The surface this nanobody covers on a DUF2922 domain-containing protein from Carnobacteriaceae combines an exposed strand, a largely hydrophobic helical face and the neighbouring loops. All structures and binding changes described here are computed predictions, not experimental observations.

Target sequence: MDTTLTLELKFRAADGKNKNLIIRNPTEGLTSAEIKPVMQKIIGLDAFAVKGTNPYSLIDSARYVKRTTTDLFNSEI

Starting nanobody: QLQLVESGGGLVQPGGSLRLSCAASGFISNDIHEAWVRQPHGKGLEYIAQIEPQDDDKYYSDSVKGRFTISRDNAKNTLYLQMNSLKPEDTAMYYCAKSALSYLKVKFYKGQGTQVTVSS

Numbering runs sequentially along each chain, without an antibody scheme, and residues belong to the binder unless marked as the target's. Each design is built on and compared with the template, the best sequence so far.

## Design 1

Serine in place of Gln54, phenylalanine in place of Ser99 and glutamate in place of Tyr103 together underperform in silico. No reliable pose emerges. One possible cost is losing Gln54, which lies against target Leu21 and Ile22 and hydrogen-bonds to the latter's backbone.

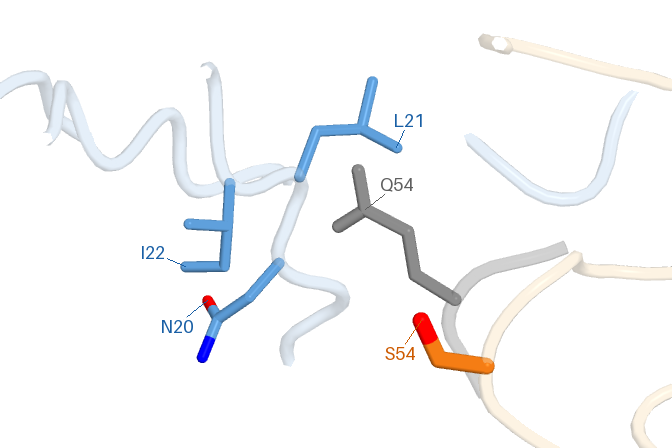
Serine (orange) in place of Gln54 (gray), overlaid on the template's pose beside target Asn20, Leu21 and Ile22 (blue). Here and below, any dashes link polar atoms that lie close in one sampled model; the text counts only contacts that most of the models share.

## Design 2

Leucine in place of both Ser29 and Glu52, with phenylalanine in place of Ala100, is predicted to boost binding, giving a new template. Leu29 gains contact with target Arg24 and Asn25. Position 52 trades its hydrogen bond to target Tyr56 for broader packing against target Lys19, Pro55 and Tyr56. Phe100 finds no lasting partner, so the leucines' nonpolar contacts are the likelier explanation.

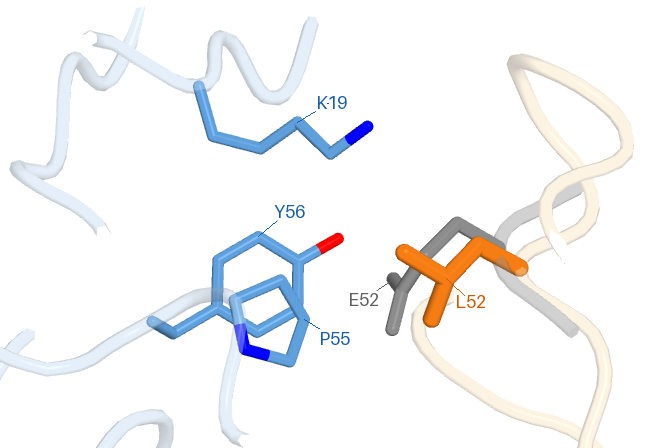
Leucine in place of Glu52, with target Lys19, Pro55 and Tyr56.

## Design 3

With serine in place of Leu29, glutamine in place of Asp57 and arginine in place of Tyr103 and Leu104, the design scores below the template. Position 29 loses its packing, and Asp57's salt bridge to target Lys19 becomes a hydrogen bond. Arg104 pairs with target Glu34 but leaves target Val38, apparently too little compensation.

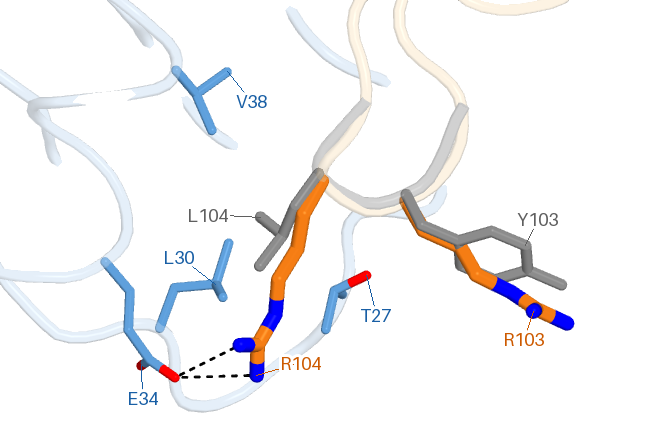
Arginines in place of Tyr103 and Leu104, near target Thr27, Leu30, Glu34 and Val38.

## Design 4

Leucine in place of Asn30 and Tyr59, phenylalanine in place of Leu101 and alanine in place of Tyr103 are computed to be unfavorable together. Leu30 and Phe101 add hydrophobic contacts, but Asn30's hydrogen bond to the target Arg24 backbone disappears, as does most of Tyr59's packing. Extra nonpolar surface seems a poor substitute.

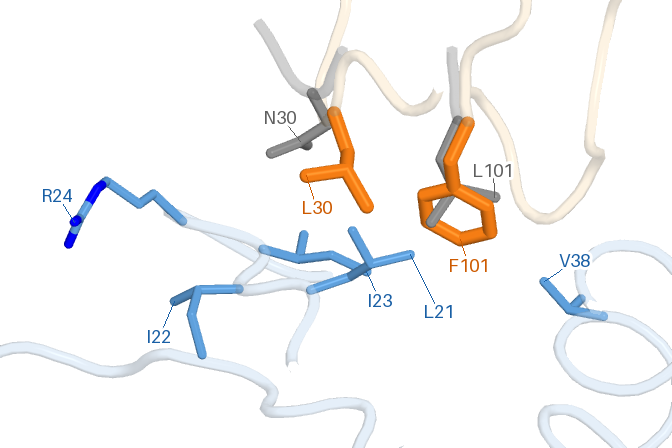
Leucine in place of Asn30 and phenylalanine in place of Leu101, near target Leu21, Ile23, Arg24 and Val38.

## Design 5

Phenylalanine in place of His33, glycine in place of Asp56, asparagine in place of Tyr103 and arginine in place of Lys105 outperform the template in silico and are carried forward. His33 only grazes target Ala49, whereas Phe33 rests on target Leu45. That hydrophobic match may explain the gain, since the other three make no stable contact.

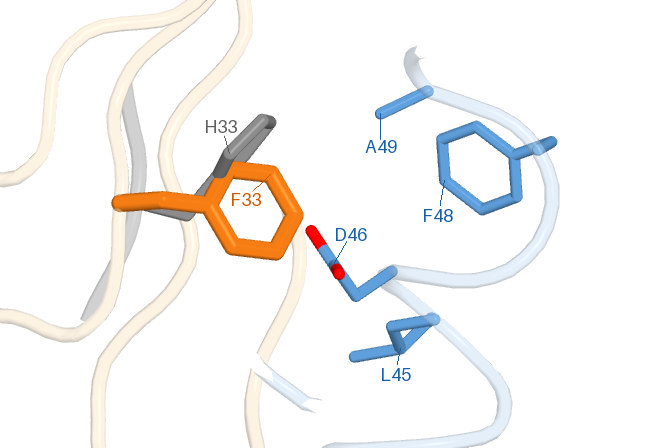
Phenylalanine in place of His33, with target Leu45, Asp46, Phe48 and Ala49.

## Design 6

Asparagine in place of Asp55, with isoleucine in place of Asp57 and Tyr59, is predicted to diminish binding. Both salt bridges to target Lys19 vanish, a plausible cause: Ile57 touches the lysine but cannot balance its charge. Ile59 retains target Pro55 but loses target Thr53.

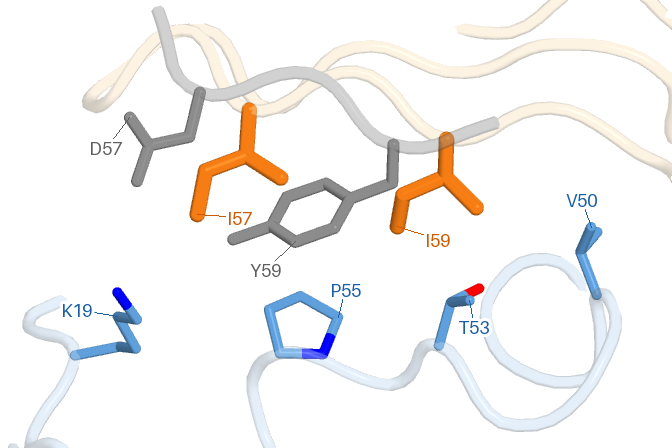
Isoleucines in place of Asp57 and Tyr59, near target Lys19, Thr53 and Pro55.

## Design 7

Tyrosine in place of Ile32 and Leu104, with isoleucine in place of Ser99, scores far below the template. The complex cannot be modelled with confidence. Ile32 normally sits among target Leu21, Ile42 and Tyr56, where a bulky ring may not fit.

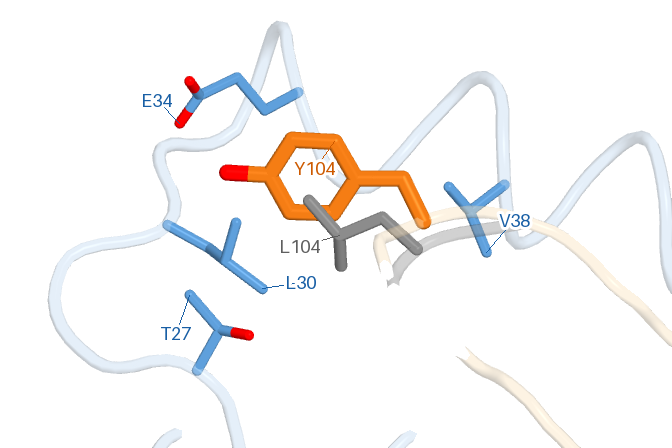
Tyrosine in place of Leu104, near target Leu30, Glu34 and Val38.

## Design 8

Tyrosine in place of Leu52 and Val106, glycine in place of Gln54 and arginine in place of Tyr59 underperform badly in silico. All four original residues touch the target, with Val106 against its helix at Lys41, Ile42 and Leu45. No dependable pose results, and the loss cannot be apportioned.

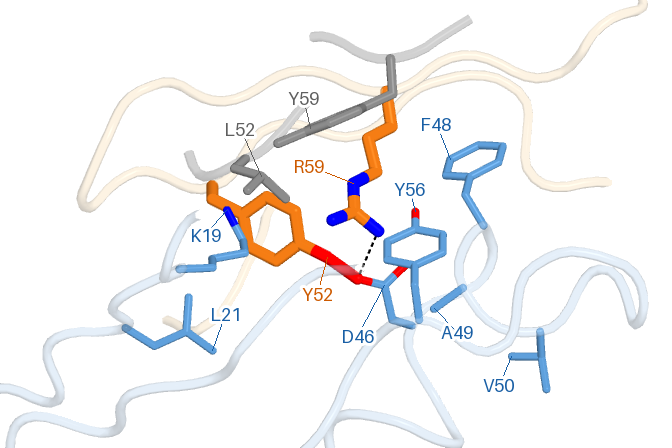
Tyrosine in place of Leu52 and arginine in place of Tyr59, near target Lys19, Val50 and Tyr56.

## Design 9

Histidine in place of Leu29 and glycine in place of Asp57 are computed to be strongly unfavorable. Neither new residue holds a contact, so Leu29's packing and one salt bridge to target Lys19 are forfeited. Ile32 also parts from target Tyr56, suggesting a wider shift.

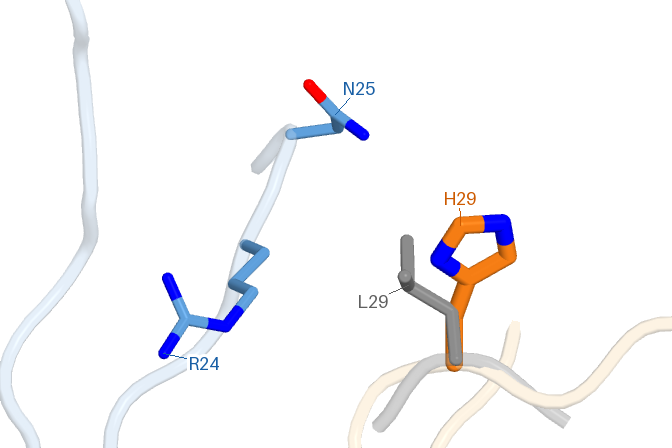
Histidine in place of Leu29, beside target Arg24 and Asn25.

## Design 10

Phenylalanine in place of Asp31 and tryptophan in place of Leu52 leave predicted binding essentially unchanged. Trp52 keeps target Pro55 and Tyr56 but releases target Lys19; its broad ring may offset Ile32's lost contact with that tyrosine. Position 31 still only brushes target Leu21. The template stays.

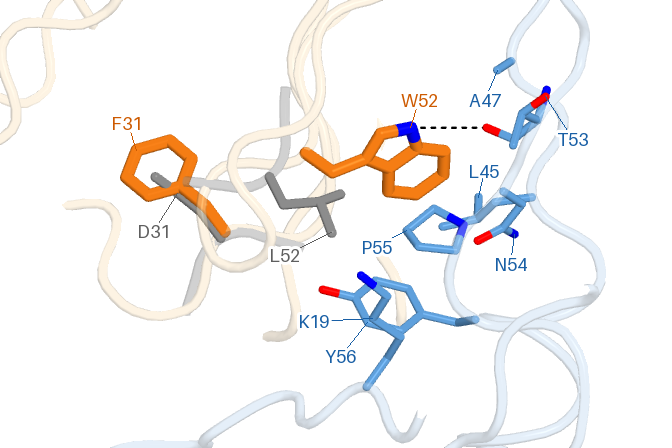
Phenylalanine in place of Asp31 and tryptophan in place of Leu52, with target Lys19, Pro55 and Tyr56.

## Design 11

With isoleucine in place of Asp31, aspartate in place of Tyr59 and glutamine in place of Leu104, the design scores far below the template. Positions 31 and 104 keep their partners. Suspicion falls on Asp59, whose short, charged side chain abandons the ring's contacts with target Thr53 and Pro55.

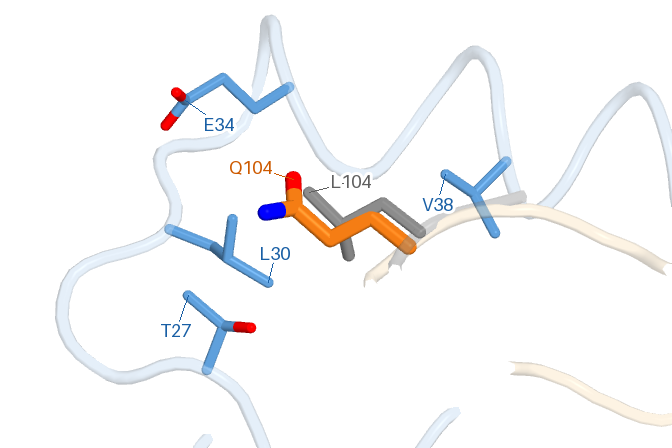
Glutamine in place of Leu104, near target Leu30, Glu34 and Val38.

## Design 12

Serine in place of Asn30, leucine in place of Phe33 and phenylalanine in place of Leu52 are predicted to diminish binding sharply. Ser30 lacks the hydrogen bond to target Arg24, Leu33 moves from target Leu45 to Phe48, and Phe52 retains only target Tyr56. Leu29 also disengages, so several losses probably accumulate.

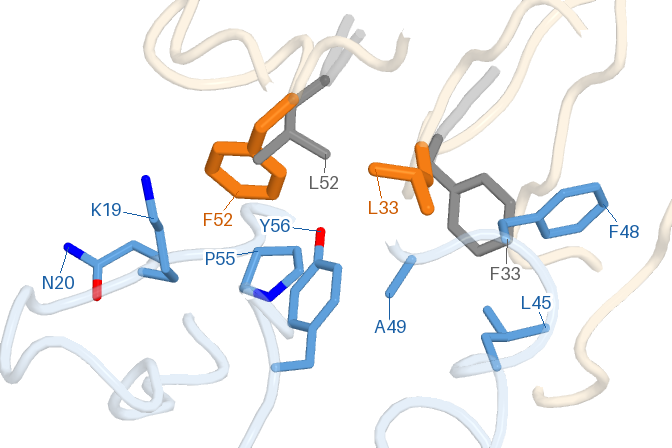
Leucine in place of Phe33 and phenylalanine in place of Leu52, near target Leu45, Phe48 and Tyr56.

## Design 13

Threonine in place of Ile28, glycine in place of Leu29, aspartate in place of Asn30 and glutamine in place of Phe33 score about level with the template, which is retained. Asp30, shaped like asparagine, preserves the contacts with target Ile23 and Arg24. Packing at positions 29 and 33 fades, and the contacts do not explain why this is tolerated.

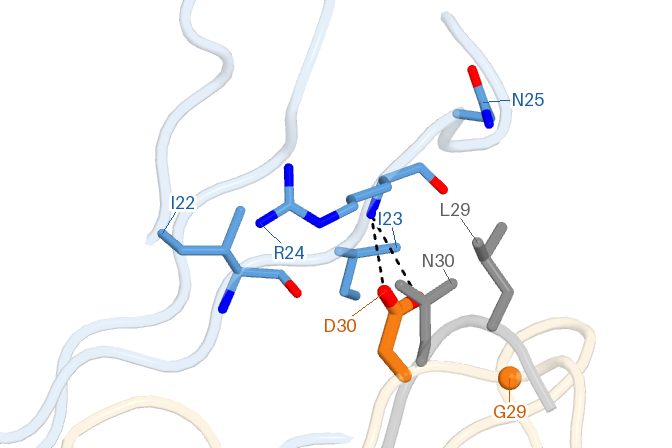
Glycine in place of Leu29 and aspartate in place of Asn30, beside target Ile23, Arg24 and Asn25.

## Design 14

Asparagine in place of Leu52 and valine in place of Leu101 underperform greatly in silico. Val101 still meets target Ile23, but polar Asn52 gives up target Pro55 and Tyr56, the likelier problem. Ile32 and Phe33 lose contacts too.

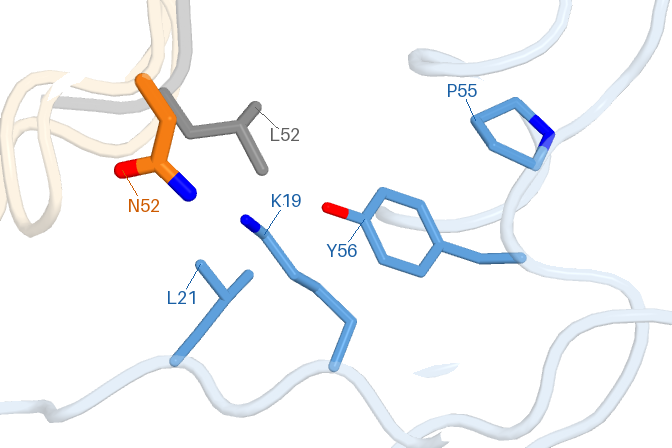
Asparagine in place of Leu52, with target Lys19, Leu21, Pro55 and Tyr56.

## Design 15

Glutamine in place of Asn30, valine in place of Leu52 and isoleucine in place of Leu101 are computed to be unfavorable. Gln30 keeps the hydrogen bond, but Val52 reaches only target Pro55, Ile101 scarcely meets target Ile23, and Leu29 detaches. Side chains branched near the backbone may fit these sites less well than leucine.

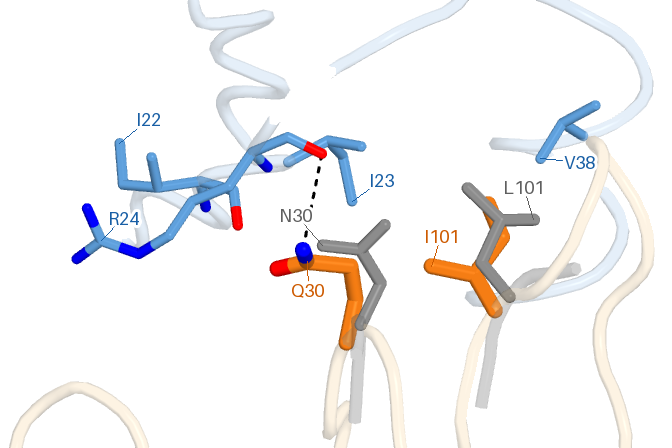
Glutamine in place of Asn30 and isoleucine in place of Leu101, near target Ile23, Arg24 and Val38.

## Design 16

With leucine in place of Pro53 and glutamate in place of Ser102, the design scores above the template and replaces it. Neither position engages the target before or after, and Ile32 loses its backbone hydrogen bond to target Tyr56. The contacts offer no explanation, though removing proline might relax the loop.

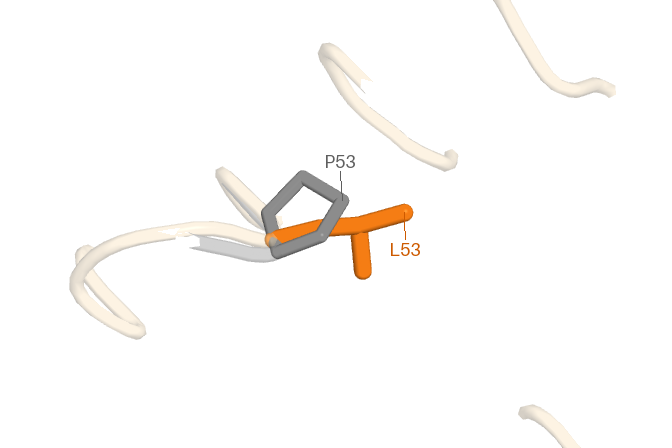
Leucine in place of Pro53, with no target residue close enough to draw.

## Design 17

Threonine in place of Asn30, aspartate in place of Ile32, lysine in place of Tyr59 and valine in place of Leu104 are predicted to diminish binding severely. Four contact residues change and the pose is uncertain. Burying aspartate against target Leu21 and Ile42 would plausibly be costly.

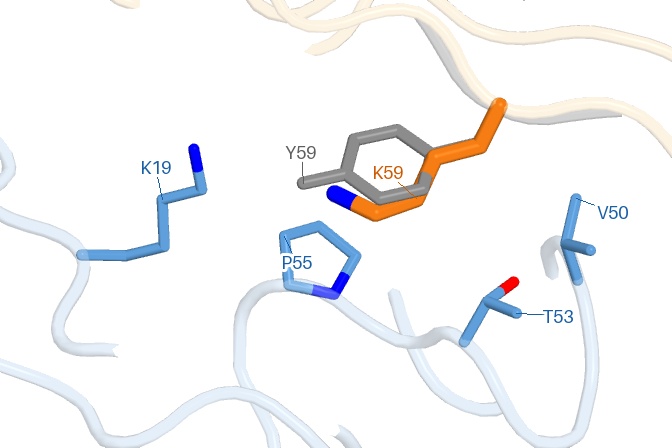
Lysine in place of Tyr59, overlaid on the template's pose near target Lys19, Thr53 and Pro55.

## The resulting interface

Design 16, which inherits the mutations of designs 2 and 5, is the best overall. It scores far above the starting nanobody, and its interface is predicted with moderate confidence.

Final sequence: QLQLVESGGGLVQPGGSLRLSCAASGFILNDIFEAWVRQPHGKGLEYIAQILLQDGDKYYSDSVKGRFTISRDNAKNTLYLQMNSLKPEDTAMYYCAKSFLENLRVKFYKGQGTQVTVSS

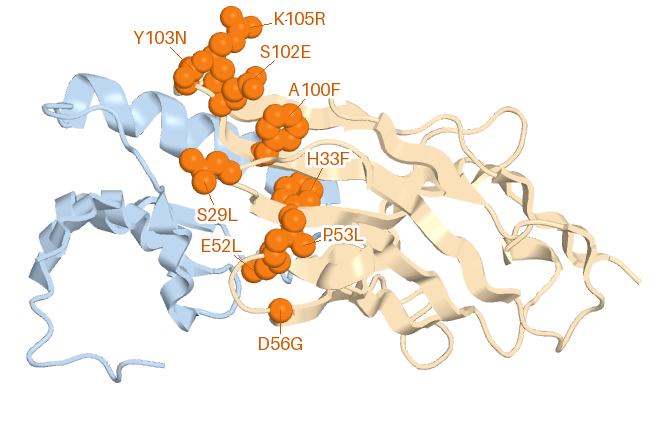
The final complex, with the target pale blue, the binder pale orange and side chains that differ from the start as orange spheres.

Because mutations always come in groups, preferences at single positions are inferences. The predictions favor a hydrophobic centre: Ile32 against target Leu21, Ile42 and Tyr56, leucine or possibly tryptophan at 52 spanning target Pro55 and Tyr56, and the Tyr59 ring on target Thr53 and Pro55. Leu101 and Leu104 cover target Ile23 and Leu30, while Val106 and Phe108 lie on the helix.

Along the target strand, the predictions favor polar partners: Gln54 and asparagine or aspartate at 30 to hydrogen-bond with its backbone, and Asp55 and Asp57 to pair with target Lys19. Nonpolar residues at 29 and 33 appear useful but dispensable. The changes to avoid, as modelled, are removing those acidic partners, replacing Tyr59, putting a small or small polar side chain at 52, and introducing bulk or charge at 32.